# Designing a minibinder for a bacterial GCN5-related N-acetyltransferase

The surface our binder covers on this GCN5-related N-acetyltransferase is mostly helical, with a patch of phenylalanines among charged and polar side chains. All structures and binding effects described here come from computation, not experiment.

Target sequence: MAICLQPAQRQHLDELLFFVRAYHKYEGIQLSDEVRRDAVISLLGNSAFGRIFLIRLDAELIGYVAISFGFSIEFGGRDAFIDEIFISSEYRGSGYGREALALMKAEVARHDIKALHLEVARTNKRAQQLYRSLGFSEREKYFLMSTEIFGVKG

Starting binder, 66 residues: GRAVYADLLVRVDGGRIRILEGYATDENDNFVDYSDDEIRAIDVRAHPYTGTEVSPNLYLVRVRLR

Predicted starting complex, target first:
Amino acid sequence: MAICLQPAQRQHLDELLFFVRAYHKYEGIQLSDEVRRDAVISLLGNSAFGRIFLIRLDAELIGYVAISFGFSIEFGGRDAFIDEIFISSEYRGSGYGREALALMKAEVARHDIKALHLEVARTNKRAQQLYRSLGFSEREKYFLMSTEIFGVKG
Amino acid sequence: GRAVYADLLVRVDGGRIRILEGYATDENDNFVDYSDDEIRAIDVRAHPYTGTEVSPNLYLVRVRLR
Repeated sequence: MAICLQPAQRQHLDELLFFVRAYHKYEGIQLSDEVRRDAVISLLGNSAFGRIFLIRLDAELIGYVAISFGFSIEFGGRDAFIDEIFISSEYRGSGYGREALALMKAEVARHDIKALHLEVARTNKRAQQLYRSLGFSEREKYFLMSTEIFGVKG
Repeated sequence: GRAVYADLLVRVDGGRIRILEGYATDENDNFVDYSDDEIRAIDVRAHPYTGTEVSPNLYLVRVRLR
């Protein structure tokens, strides 16, 4: 049985939105269905923003990973941020998330991406250990800080 | 809130339904807090449901719980 990443297309929207809803429920993320759908469609339709991949175990669809693209002078070029990653509950705890992440690292390397970033909960020691095994390390000097930007309509 | 729907990803093998992932919502599509065990205990055939095949033997199913 082998994990692969399949670039998501508009034809996969229904199953993709199911997984995105499941992830948002798990994470406590509050979005209306309209906003969620529009964001996913926007990401699918503009490869400069990022990529969404379906995660398959052989032929079976088990989850997704979404990345966004940026640029970092500090890292000397384009970088990417793992925005969302989700594996169906049936398949968790079997190492498939790790395999998907390893494949994602290989994928971004082929696209001249200089750094790959993610966030992980401070209390999630298992995920932290997994990410270290894949070459991620904490940037302990910094916090990630966010503020929402509310623009004019449109 | 009270669960009205469940959205489920199911595999069907020889008439057997296996719930792989899911979540419950109220009539306004707001999440209702069901555990994984509560989701997996849903008897799809005991409720009105609709489904769409998304790959061989794999379906997206919406079940009406109430």

At the start, binder residues D7, L9, E21, Y23 and L60 gather around target F18. Binder Y23 and F31 lie against target R21 and K25. Salt bridges join binder R11 to target E60, and binder R18 and R40 to target E90.

Each mutant is made from, and compared with, the best binder so far, called the working design. Replacements always refer to the binder.

## 1. Y23->F/V54->E

What does Y23->F/V54->E do, removing a hydroxyl from strand 2 and adding an acid to strand 3? The modelled interaction gets much weaker.

The ring keeps target F18, R21 and A22 but loses K25. Position 54 leaves target E15 for Q11, perhaps because the acids repel. Binder L20 also loses its backbone hydrogen bond with target E90. Either replacement could be responsible, and neither is kept.

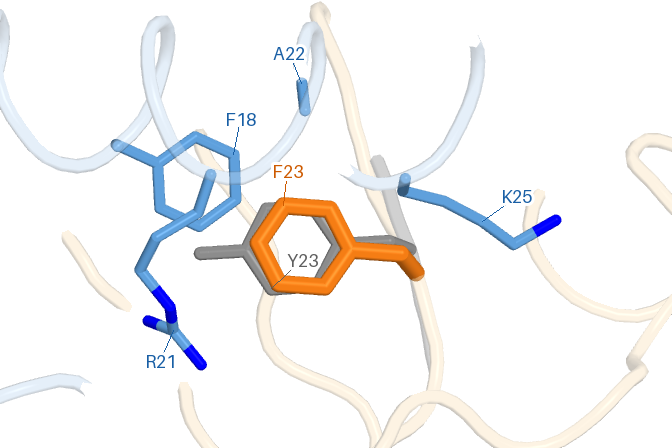
Y23->F with target F18, R21, A22 and K25; the old side chain is gray, the new one orange and the target residues blue. In every panel, a dashed line is a polar contact in that particular model; the text counts only contacts that most of the models share.

## 2. L8->F/E21->I

How does L8->F/E21->I, in strands 1 and 2, fare? It is predicted to impair binding severely and is dropped.

Binder L8 only grazes target F18, whereas binder E21 rests against target F18, A22, F86 and S88, hydrogen-bonds to the S89 backbone and pairs with R92. Isoleucine cannot make those polar links. That is a plausible cause, though the mutant has no reliable placement to inspect.

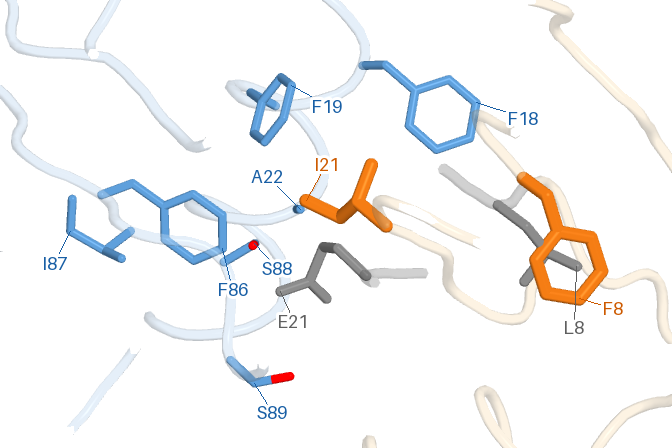
E21->I and L8->F with target F18, A22, F86 and S89.

## 3. L9->I/L20->F/S55->N

What follows from L9->I/L20->F/S55->N, spread over strands 1 to 3? The set is computed to be highly unfavorable and is discarded.

In the working design, L9 touches target F18 and F19, L20 meets target S89 and E90, and S55 brushes target A59. Altered branching or extra bulk might spoil the fit, but the mutant's binding position is too uncertain to say.

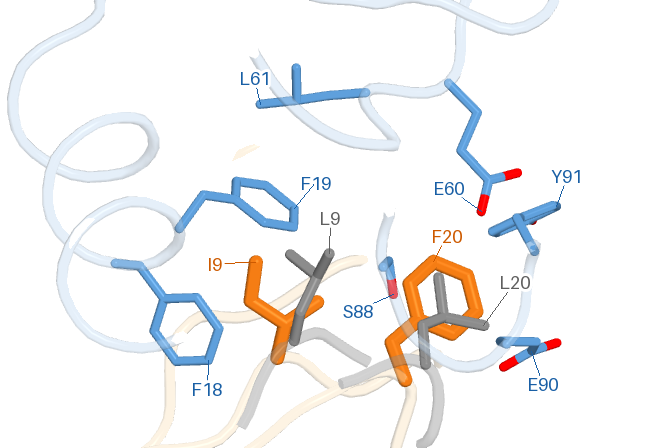
L20->F and L9->I with target F18, F19, E90 and Y91.

## 4. D7->V/Y23->E/R40->N

Does D7->V/Y23->E/R40->N, in strand 1, strand 2 and helix 1, help or hurt? Predicted binding falls sharply, so the working design stays.

No dependable complex emerges. The replacements alter a neighbor of target F18, remove the ring spanning target F18, R21, A22 and K25, and take away an arginine paired with target E90. Each could contribute.

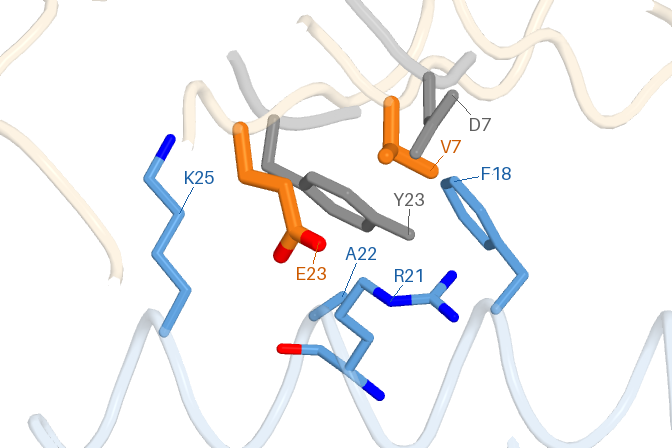
Y23->E and D7->V with target F18, R21, A22 and K25.

## 5. L8->P/R18->K/L20->Q

What happens when strands 1 and 2 receive L8->P/R18->K/L20->Q? The modelled interaction becomes far weaker, and the mutant is set aside.

It cannot be placed reliably. Lysine retains the charge that binder R18 offers target E90, while glutamine makes another neighbor of that acid polar. Binder L8 hardly meets the target, but proline lacks a backbone NH and may disrupt the strand.

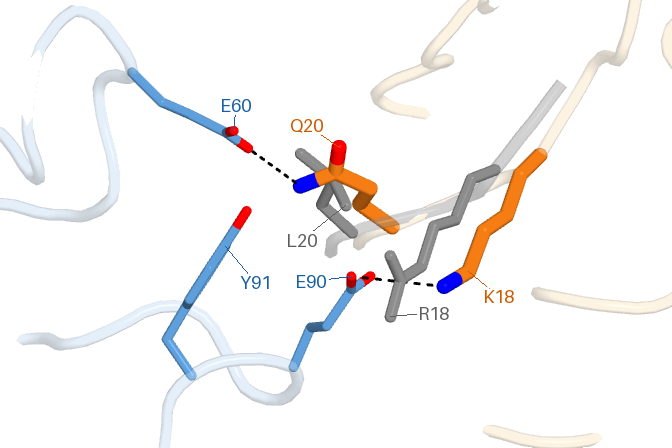
L20->Q and R18->K with target E60, E90 and Y91.

## 6. D7->M/F31->Q

Which way does D7->M/F31->Q, in strand 1 and a loop, move the design? It is computed to be strongly unfavorable and is not retained.

Methionine still touches target F18, but glutamine only skims target R21 and K25, where the phenylalanine sits snugly. An aromatic ring suits the long hydrocarbon stems of those residues, so its loss is a likely cause, although contacts also shift elsewhere.

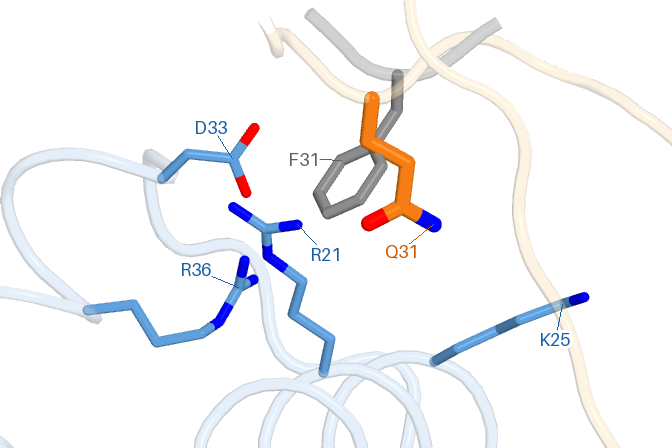
F31->Q with target R21, K25, D33 and R36, the old binder superimposed on the new pose.

## 7. A46->P/T52->K

How does A46->P/T52->K, in helix 2 and strand 3, fare? It is predicted to improve binding and becomes the working design.

Binder T52 has no lasting target contact, but the longer, positive lysine forms salt bridges with target D14 and E15. Position 46 makes no steady contact before or after. Charge pairing is the likelier explanation, though the lysine is not tested alone.

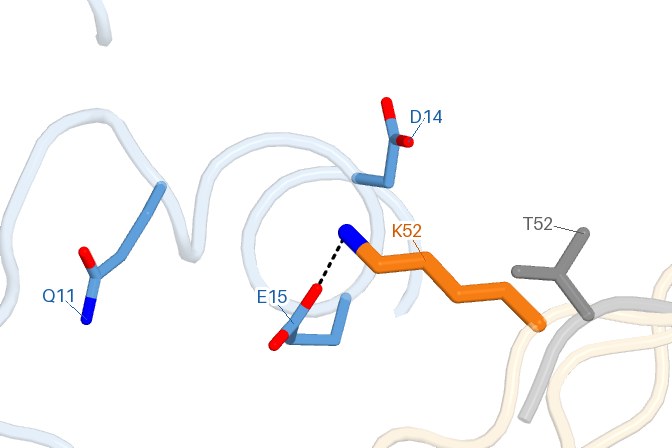
T52->K with target Q11, D14 and E15.

## 8. R11->N/E21->M

What comes of removing charges from strands 1 and 2 with R11->N/E21->M? The modelled interaction gets weaker, and neither replacement stays.

Asparagine gives up the arginine's salt bridge to target E60 and hydrogen bond to Y91. Methionine still lies against target F18, F86 and S88 but loses the glutamate's polar links to Y26, S89 and R92. The remaining nonpolar contact apparently cannot compensate.

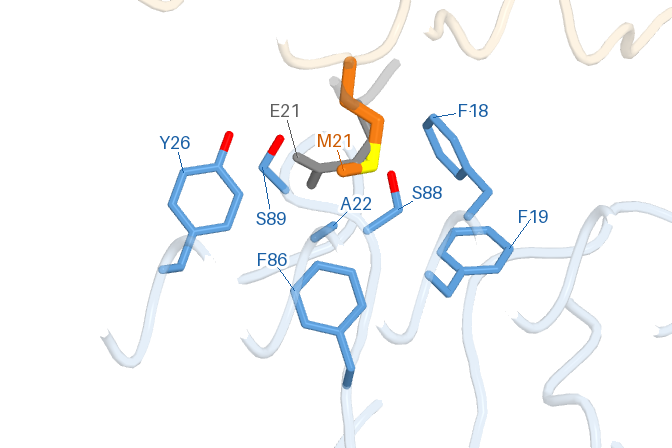
E21->M with target F18, Y26, F86, S88 and S89.

## 9. E21->A/Y49->E

And E21->A/Y49->E, in strand 2 and helix 2? This pair is computed to be unfavorable and is dropped.

Of the glutamate's network, the small alanine retains only target F18. Position 49 has no persistent target contact in either form, which points toward position 21 without excluding an effect on the binder's fold.

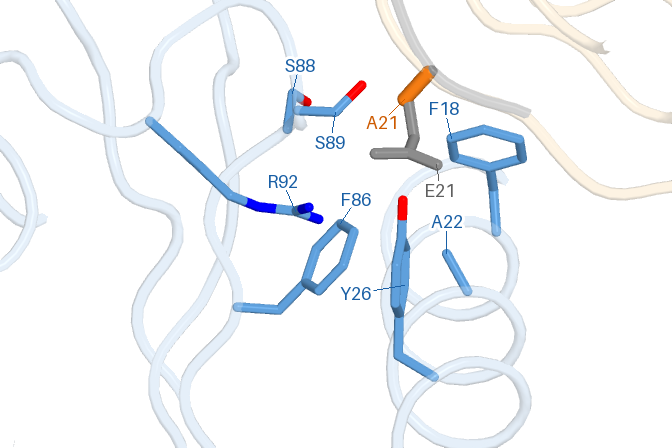
E21->A with target F18, Y26, S89 and R92.

## 10. D29->I/L58->Q

Does D29->I/L58->Q, in a loop and strand 4, help or hurt? The modelled interaction gets stronger, and both replacements are carried forward.

Binder D29 sits near the like-charged target D33; isoleucine removes that probable repulsion and settles against target R21 and D33. Glutamine preserves the leucine's contacts with target E60 and L61 and adds a hydrogen bond to the L61 backbone. Either or both may account for the gain.

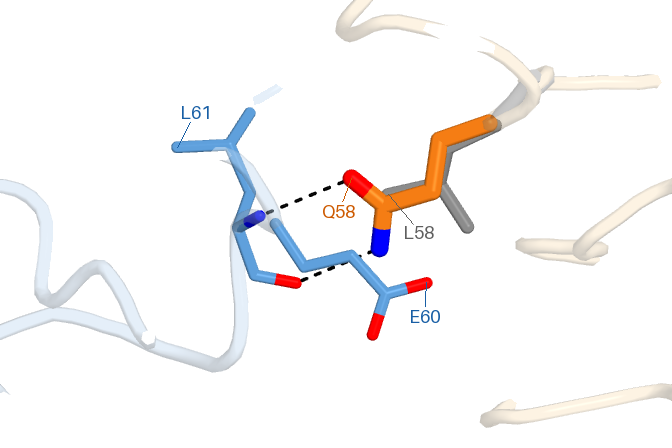
L58->Q with target E60 and L61.

## 11. R18->E/N28->Y

What does R18->E/N28->Y do in strand 2 and a loop? It is predicted to impair binding greatly, so the working design stands.

Binder R18 forms a salt bridge with target E90, which glutamate would probably repel. Tyrosine adds bulk where the asparagine just reaches target D33. Without a trustworthy model of the complex, both explanations remain tentative.

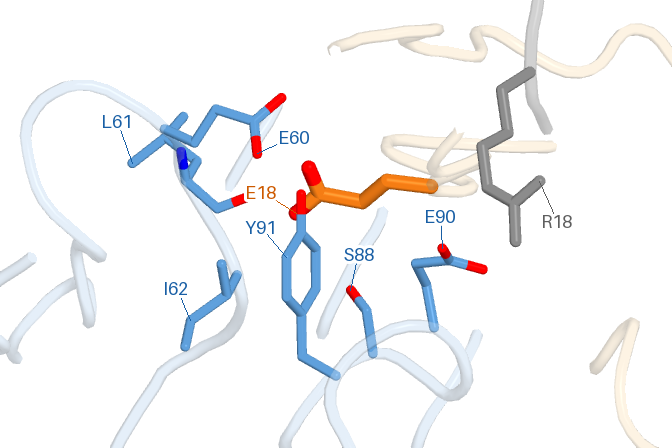
R18->E with target E60, E90 and Y91, the mutant superimposed on the earlier design's pose.

## 12. V32->L/N57->T

How do the loop replacements V32->L/N57->T turn out? Predicted binding is essentially unchanged, and the pair is not adopted.

Neither original residue engages the target steadily. Threonine gains a hydrogen bond to target E60 and leucine brushes K25, while binder E21 loses target F86 and R92. The gains and losses may cancel.

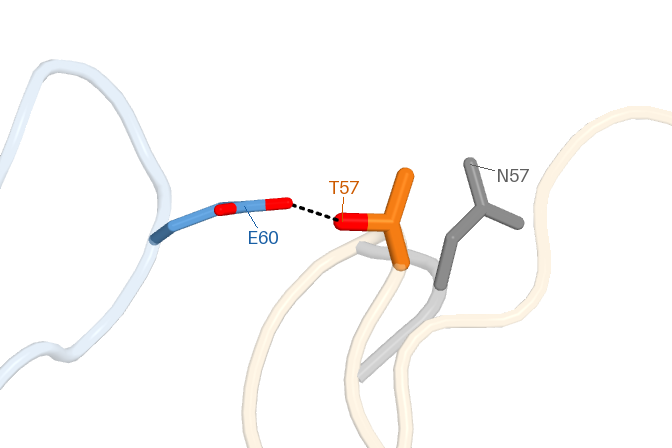
N57->T with target E60.

## 13. P48->L/E53->Q/N57->T

What about P48->L/E53->Q/N57->T, in helix 2, strand 3 and a loop? The combination is computed to be favorable and becomes the working design.

Threonine again hydrogen-bonds to target E60, while positions 48 and 53 remain without steady target contacts. The previous mutant has that same bond with no net benefit, so the contacts do not clearly explain this gain. An effect on the binder's shape or charge is possible.

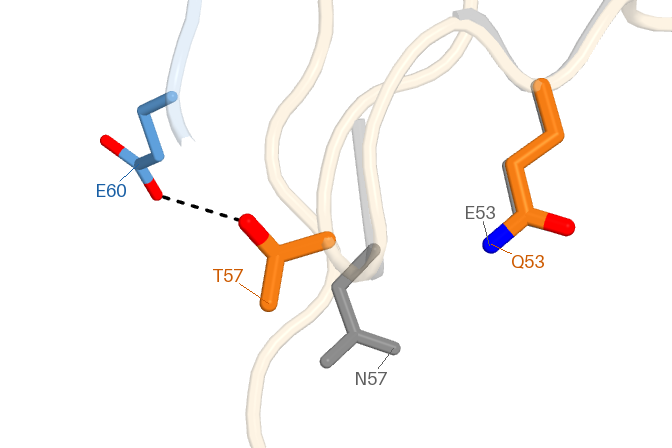
N57->T and E53->Q with target E60.

## 14. L20->Q/S55->A

Where does L20->Q/S55->A, in strands 2 and 3, lead? The modelled interaction stays about as strong, and the working design is retained.

Glutamine keeps the leucine's contacts with target E90 and Y91 and adds hydrogen bonds to S88 and the L61 backbone. However, binder R40 loses its salt bridge to target E90, possibly offsetting them. Position 55 remains marginal. This tolerance hints that L20->Q is not the main problem in mutant 5, although the backgrounds differ.

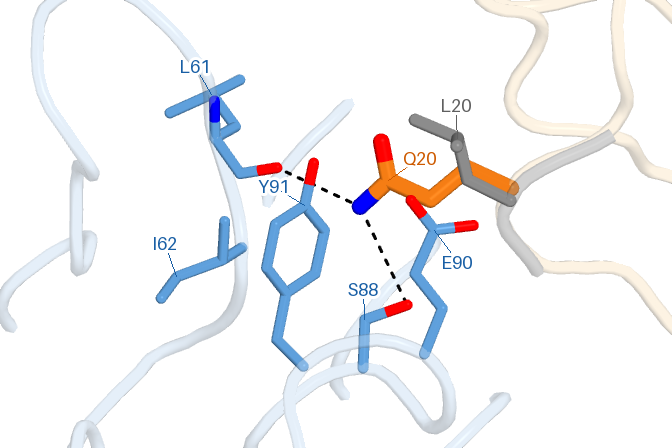
L20->Q with target L61, S88, E90 and Y91.

## 15. L20->W/E21->T

What is the effect of L20->W/E21->T, side by side in strand 2? It is predicted to impair binding and is left behind.

Tryptophan touches target E90 and Y91, as leucine does. The shorter threonine keeps target F18 but loses A22, S88 and the hydrogen bonds to S89, again suggesting that glutamate's reach and polar tip matter.

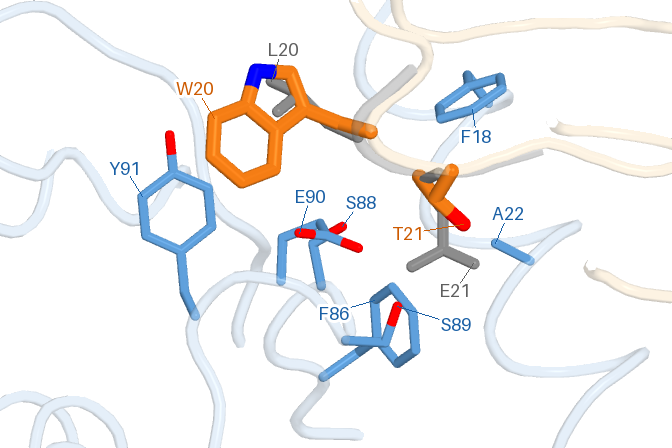
E21->T and L20->W with target F18, S89, E90 and Y91.

## 16. D7->G/F31->Y/V54->N

How does D7->G/F31->Y/V54->N fare across strand 1, a loop and strand 3? The modelled interaction weakens drastically, and the mutant is rejected.

The original residues touch target F18, target R21, H24 and K25, and target E15 and L61, respectively. Glycine may loosen its strand, and added polarity may suit the other sites poorly, but no credible bound arrangement is available to check.

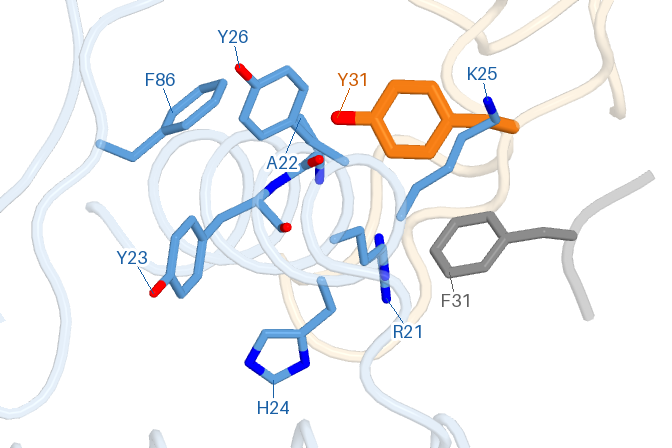
F31->Y with target R21, H24 and K25, the mutant superimposed on the earlier design's pose.

## What the target wants

The best design is mutant 13, predicted to bind far better than the start. It carries D29->I/A46->P/P48->L/T52->K/E53->Q/N57->T/L58->Q, and its interface is modelled with confidence.

Final sequence: GRAVYADLLVRVDGGRIRILEGYATDENINFVDYSDDEIRAIDVRPHLYTGKQVSPTQYLVRVRLR

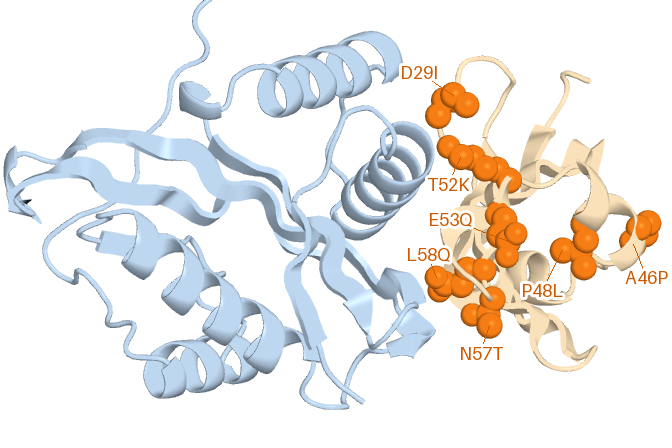
The final complex, with the target pale blue, the binder pale orange and side chains that differ from the start as orange spheres.

The predictions favor a binder that surrounds target F18 with D7, L9, E21, Y23 and L60, and lays aromatic rings at positions 23 and 31 along target R21 and K25. Binder position 21 appears to need glutamate, which combines contact with target F18 and hydrogen bonding to S89; every mutant replacing it fares worse.

Around this center, they favor positive side chains facing the target's acids: binder R11 at target E60, R18 and R40 at target E90, and K52 at target D14 and E15. They also favor a nonpolar residue at binder position 29 and a hydrogen-bond donor at 58.

They argue against placing acids beside target E15, D33 or E90, removing the aromatic rings, or putting proline or glycine at binder positions 8 or 7, respectively. Because every mutant combines replacements, each single-position preference remains an inference.